# Tracing nanobody edits against the ribosomal protein bS20c

The target is small ribosomal subunit protein bS20c from the PX clade, possibly a single domain of it.

Target sequence: MANTKSSKKRIKTNKRNRIQNNSYKSLIKSHEKKHLSLIKSSSEQTSKGDEETSNSQALLRASFSSVVSQIDKAVKKNIIHKNTAIRKKTNLFKKTFPTVN

Starting nanobody, numbered sequentially along the chain: QVQLQESGGGLVQAGGSLKLSCTASGLTSSPVTMGWFRQIARKKREFVASIFDDGSGPNYLDSVKGRFIISRDDAKNTLYLQMNSLKPEDTAVYYCAALRALRRPSPGERAFYWGQGTQVTVSS

All structures and outcomes here were computed, and none has been confirmed by experiment.

## 1. Candidate R100N

R100N, in the binder's CDR3 loop, came out behind the starting design in the prediction. Arg100 had only grazed the target's Leu38 and Ser41, and the shorter, uncharged asparagine did the same. Elsewhere, the binder's Phe52 picked up a contact with target Val67. These contacts did not explain the setback, and the starting design remained the parent sequence.

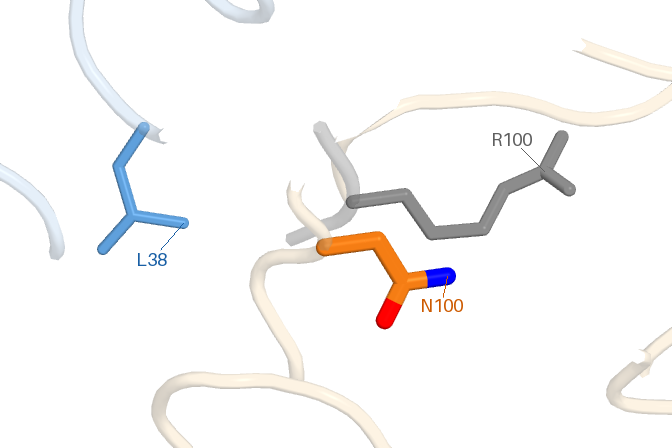
R100N near target Leu38, with the old side chain in gray, the new one in orange and the target in blue. These views use one predicted model apiece and draw its polar contacts as dashes; the text goes by what most predictions agree on, which may be fewer bonds.

## 2. Candidate L99Y

The predicted effect of L99Y, also in CDR3, was strongly negative. Leu99 had rested against Leu38 and Leu59, helical residues of the target that offer a natural match for an aliphatic side chain. With tyrosine, the model could not settle on a reliable pose, so the new contacts could not be read. A rigid ring with a polar tip may have fitted poorly against those leucines. Leu99 was kept.

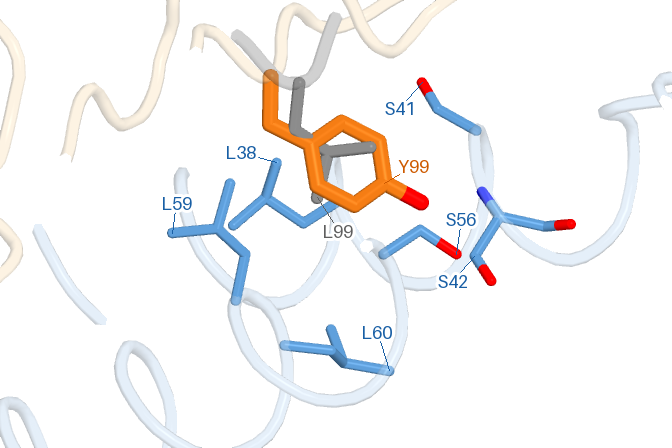
L99Y with target Leu38, Ser41, Ser42, Ser56, Leu59 and Leu60.

## 3. Candidate G57V/F112A

G57V/F112A came out about level with the parent sequence in the prediction. In CDR2, Gly57 had formed a backbone hydrogen bond to target Ser66, whereas valine leaned against Ser66 and Gln70. In CDR3, Phe112 had covered target Glu52, Asn55, Ser56 and Leu59, of which alanine reached only Ser56.

The surroundings adjusted too. Among other changes, binder Asp54 gained a hydrogen bond to target His31, while binder Asn59 lost its bond to the backbone of target Ala62. Gains may have offset losses, so neither edit could be called harmless by itself. Neither was carried forward.

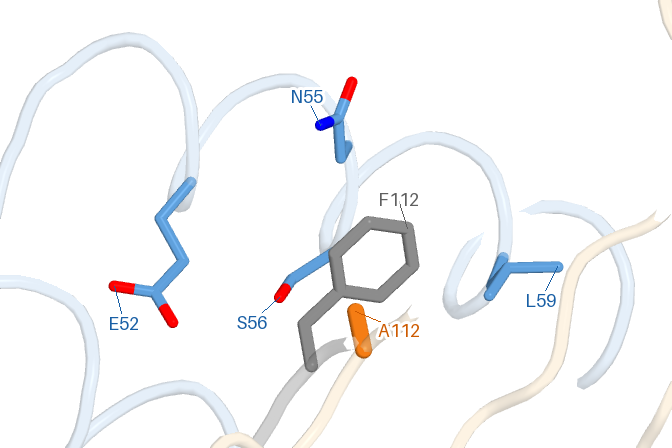
F112A with target Glu52, Asn55, Ser56 and Leu59.

## 4. Candidate A101N

A101N, in CDR3, was computed to be unfavorable. Alanine and asparagine both lay against target Ser37, and binder Phe52 again gained contact with target Val67. The new amide found no hydrogen bond to the target, so it may have given up contact with water for little return. The parent sequence kept Ala101.

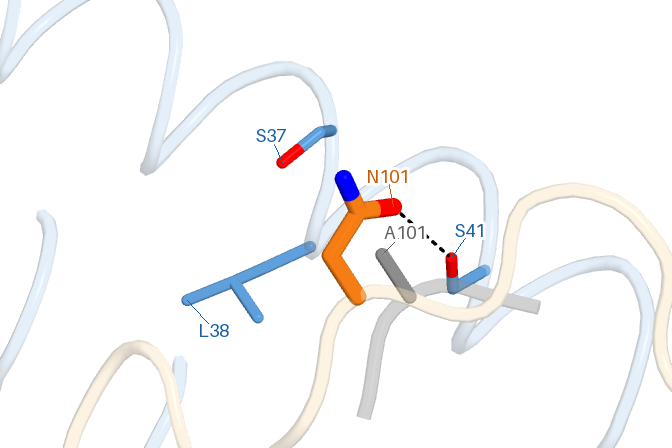
A101N beside target Ser37, Leu38 and Ser41.

## 5. Candidate F52R/F112M

The pair F52R/F112M came out behind in the prediction. In CDR2, the ring of Phe52 had spanned the target's His31, Lys34 and Ser63. Arginine hydrogen-bonded to Ser63 but no longer reached the other two, and its positive charge may have been unwelcome near Lys34. Target His31 also exchanged its hydrogen-bond partner on the binder, from Ser56 to Asp54.

Met112 retained target Asn55, Ser56 and Leu59 but let go of Glu52. Both edits removed an aromatic ring, and the cost could not be assigned to either alone. Both were dropped.

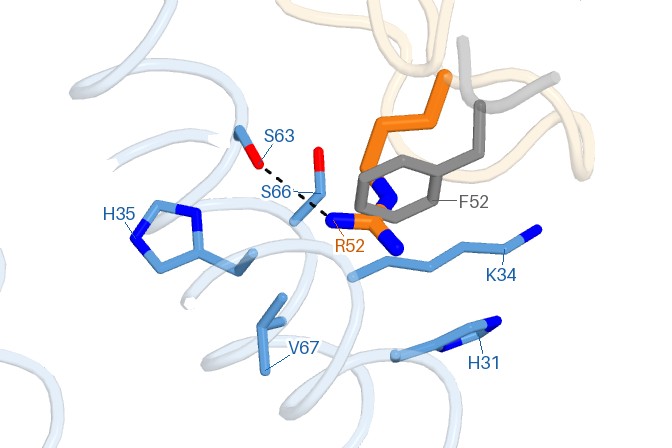
F52R with target His31, Lys34, His35, Ser63, Ser66 and Val67.

## 6. Candidate G35M/S50L

G35M/S50L was computed to be highly unfavorable. Gly35 in CDR1 had been only lightly in touch with target Leu59, and Ser50 in CDR2 with Leu59 and Ala62. Met35 pressed against Leu59, Ala62 and Ser63, while Leu50 met Ser66.

The pose shifted, however. Binder Val32 lost target Lys34 and Leu38, and binder Phe52 lost Lys34. The added bulk probably pushed the nanobody out of its original seat, a reminder that filling apparent space can cost contacts elsewhere. The small residues stayed.

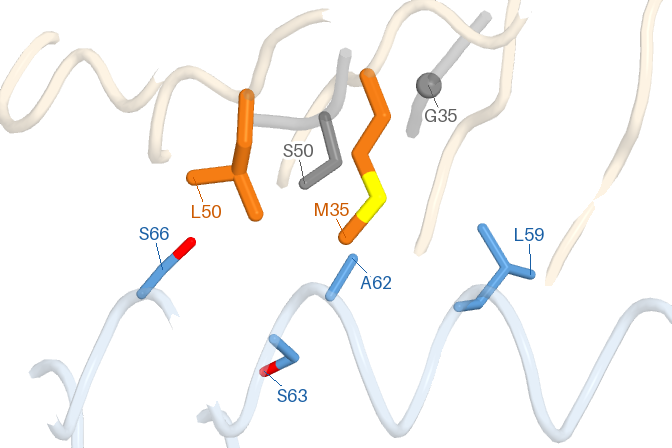
G35M and S50L with target Leu59, Ala62, Ser63 and Ser66.

## 7. Candidate A98I

A98I, near the base of CDR3, came out ahead in the prediction. Like the alanine before it, isoleucine only brushed target Leu59. The gains appeared elsewhere, as binder Thr33 settled against target Leu38 and framework Trp114 against target Glu51. The larger, branched side chain may have acted indirectly, by bracing the neighboring loops. This candidate became the parent sequence.

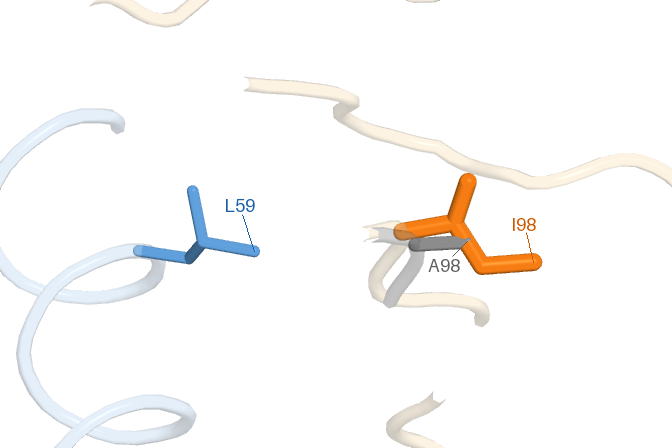
A98I near target Leu59.

## 8. Candidate F112D

For F112D, the predicted effect was negative. Aspartate formed a hydrogen bond to target Ser56 but gave up the ring's broad contact across Glu52, Asn55, Ser56 and Leu59. Binder Glu109 gained a backbone hydrogen bond to target Gln45, yet framework residues Phe37, Phe47 and Trp114 lost contact with target Asn55, Leu59 and Glu51, respectively.

A negative charge was plausibly a poor match for a site bordered by a glutamate and a leucine. Phe112 was retained.

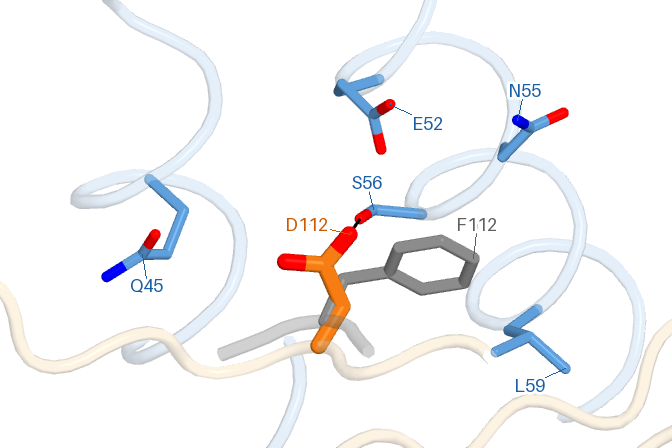
F112D with target Gln45, Glu52, Asn55, Ser56 and Leu59.

## 9. Candidate F52Y/A111Y

F52Y/A111Y was computed to be favorable. Tyr52 preserved the phenylalanine's contacts with target His31, Lys34, Ser63 and Ser66, and added hydrogen bonds to the side chain and backbone of Ser63. In CDR3, Ala111 had no consistent target contact in this parent sequence. Tyr111 stretched across Leu38, Ser41, Ser42 and Gln45 and hydrogen-bonded to the backbone of Leu38.

Nearby, binder Leu99 and Leu102 gained packing against target Ser56 and Ser41, respectively, while Ala101 left target Ser37. Tyrosine offers both a flat surface and a hydroxyl, which likely suited these serine-rich helical faces. The separate contributions of the edits were unresolved, and both entered the parent sequence.

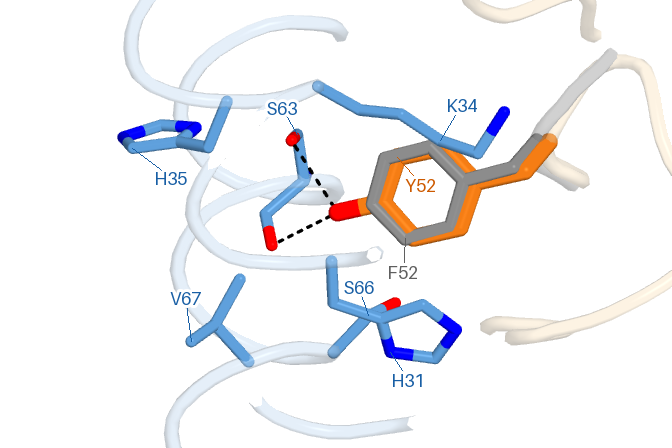
F52Y with target His31, Lys34, His35, Ser63, Ser66 and Val67.

## 10. Candidate V32A/Y111G

V32A/Y111G fell behind the parent sequence in the prediction. Val32 in CDR1 had sat against target Lys34 and Leu38, but alanine scarcely reached Leu38. Gly111 lost the tyrosine's hydrogen bond and packing, leaving only a faint contact with target Gln45.

CDR3 made some new contacts, including a backbone hydrogen bond from binder Arg100 to target Ser41, which evidently did not compensate. Both edits stripped cover from target Leu38, a plausible shared cause, and neither was kept.

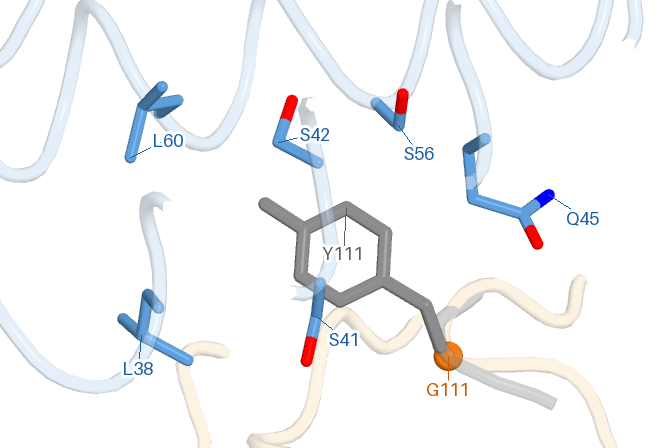
Y111G with target Leu38, Ser41, Ser42, Gln45, Ser56 and Leu60.

## 11. Candidate G57H

G57H had a negative predicted effect. Histidine lay against target Ser66 and hydrogen-bonded to it, replacing the glycine's backbone bond. However, binder Tyr52 lost its hydrogen bonds to target Ser63, and binder Thr33 traded target Leu38 for Ser63.

Accommodating the ring may have disturbed CDR2 enough to outweigh small gains in CDR3. Valine here had been part of a neutral pair before Tyr52 was present, so the result did not establish that only glycine fits. Gly57 stayed.

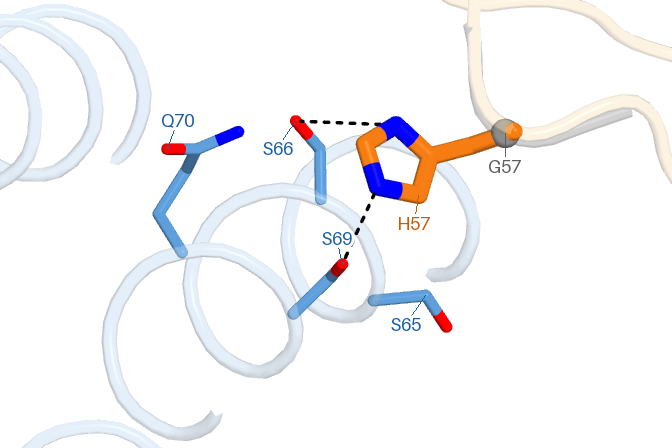
G57H, with the old binder laid onto the new pose, near target Ser65, Ser66, Ser69 and Gln70.

## 12. Candidate L99V/F112Y

L99V/F112Y came out far behind in the prediction. Leu99 had bridged target Leu38, Ser56 and Leu59, whereas the shorter valine reached only Leu38. Tyr112 held on to target Ser56 and Leu59 but exchanged Glu52 and Asn55 for Gln45. Binder Leu102 also lost its hydrogen bond and packing with target Ser41, and Tyr52 lost target Ser66.

A shortened bridge and a repositioned ring could each have unsettled CDR3, and this candidate could not separate them. The parent sequence was unchanged.

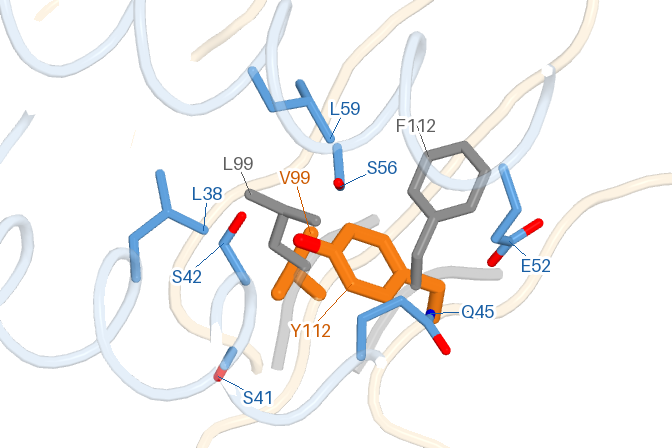
L99V and F112Y with target Leu38, Ser41, Ser42, Gln45, Glu52, Ser56 and Leu59.

## 13. Candidate T33L

The predicted effect of T33L, in CDR1, was positive. Threonine had contacted target Leu38, and leucine kept that contact while extending to Leu59. Replacing a short, polar side chain with a longer, nonpolar one probably buried the target's leucine pair more completely. Leu33 joined the parent sequence.

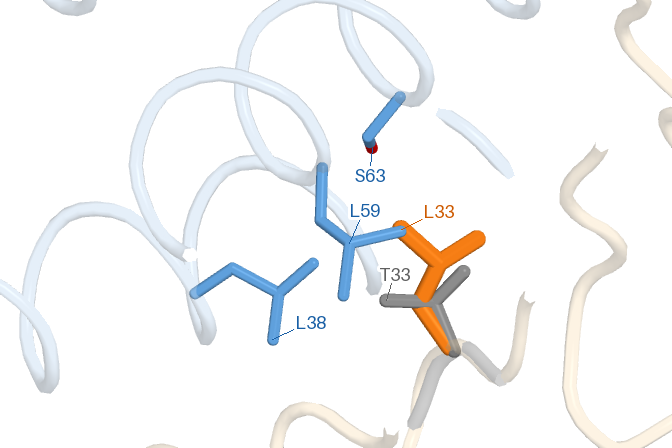
T33L with target Leu38, Leu59 and Ser63.

## 14. Candidate L102M

L102M, in CDR3, was computed to be roughly neutral. Methionine lost the leucine's packing against target Ser41 but kept the backbone hydrogen bond to it. This suggested that the main chain mattered more here than the side chain. Leu102 was left in place.

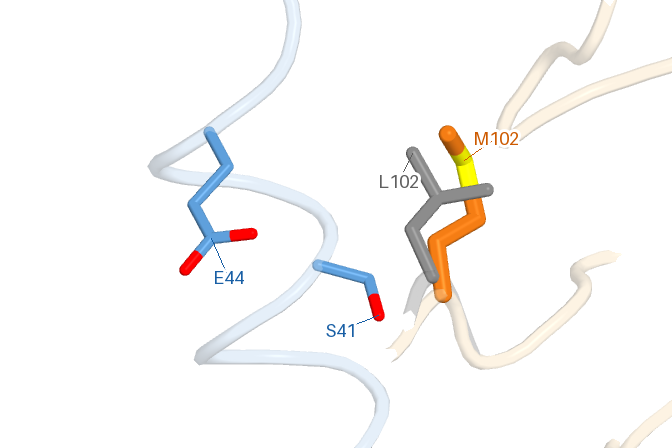
L102M beside target Ser41 and Glu44.

## 15. Candidate F112W

F112W was computed to be strongly unfavorable. Tryptophan kept target Glu52 and Ser56 and reached Gln45, but lost Asn55 and Leu59. The salt bridge between framework Arg45 and target Glu51 disappeared, as did the contacts of binder Leu33 with target Leu38 and binder Phe37 with target Asn55.

The larger ring system probably could not occupy the phenylalanine's place without displacing its neighbors. Its turn toward Gln45 resembled that of Tyr112 earlier. The edit was discarded.

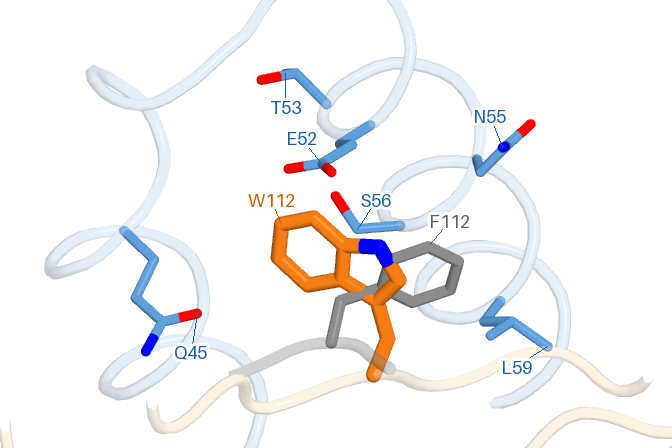
F112W with target Gln45, Glu52, Thr53, Asn55, Ser56 and Leu59.

## 16. Candidate L102Q

L102Q finished about even with the parent sequence in the prediction. Like methionine, glutamine preserved the backbone hydrogen bond to target Ser41 and lost the packing against it, while binder Ala101 regained target Ser37. Tolerance of a polar replacement further supported a mainly backbone role for this position. The edit was not carried forward.

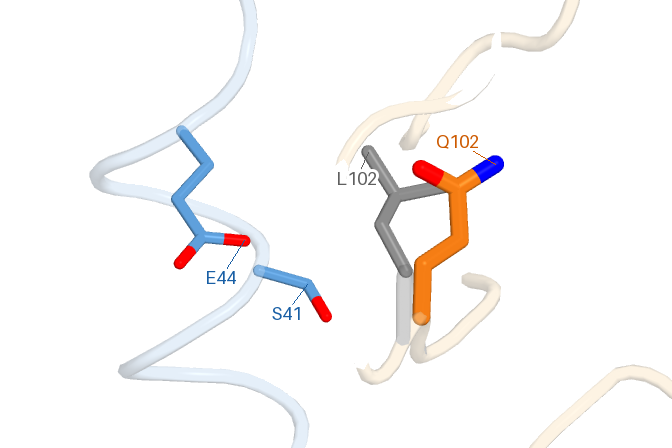
L102Q beside target Ser41 and Glu44.

## The resulting design

The best design overall was candidate 13, carrying T33L/F52Y/A98I/A111Y. It came out far ahead of the starting design in the prediction, with a confidently modelled interface.

Final sequence: QVQLQESGGGLVQAGGSLKLSCTASGLTSSPVLMGWFRQIARKKREFVASIYDDGSGPNYLDSVKGRFIISRDDAKNTLYLQMNSLKPEDTAVYYCAILRALRRPSPGERYFYWGQGTQVTVSS

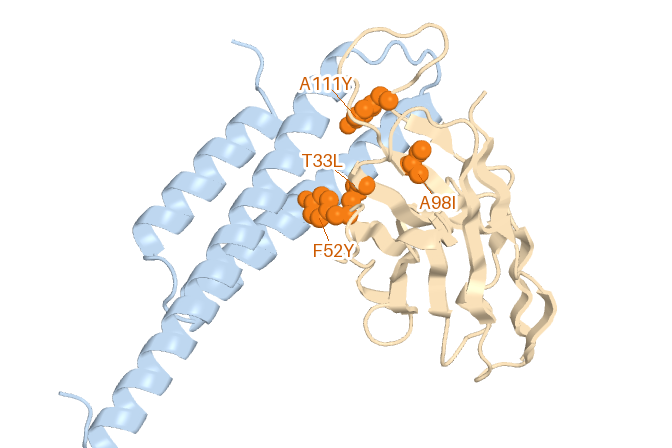
The final complex, with the target in pale blue, the binder in pale orange and side chains that differ from the start as orange spheres.

## What the target wants from a binder

The predictions favored nonpolar cover over the target's Leu38 and Leu59. On the binder, Leu33 and Leu99 bridged that pair, supported by Val32 and the framework rings Phe37 and Phe47. Ile98 appeared to help indirectly. Phe112 covered the target from Glu52 to Leu59, and no candidate that replaced it came out ahead.

Around this core, the predictions favored tyrosines at binder positions 52 and 111, introduced together, which combined packing with hydrogen bonds to target Ser63 and the Leu38 backbone, respectively. The final model also held salt bridges from binder Asp53, Arg45 and Arg110 to target Lys34, Glu51 and Glu52, in that order. Binder Ser56, Gly57, Asn59 and Leu102 supplied further hydrogen bonds, with position 102 tolerating methionine or glutamine.

The predictions disfavored tyrosine at binder position 99, tryptophan or aspartate at 112, histidine at 57 and asparagine at 100 or 101. They also went against enlarging positions 35 and 50 together, trimming 32 and 111 together, and the pairs F52R/F112M and L99V/F112Y. Overall, larger side chains were favored where they extended the interface while leaving its main contacts in place.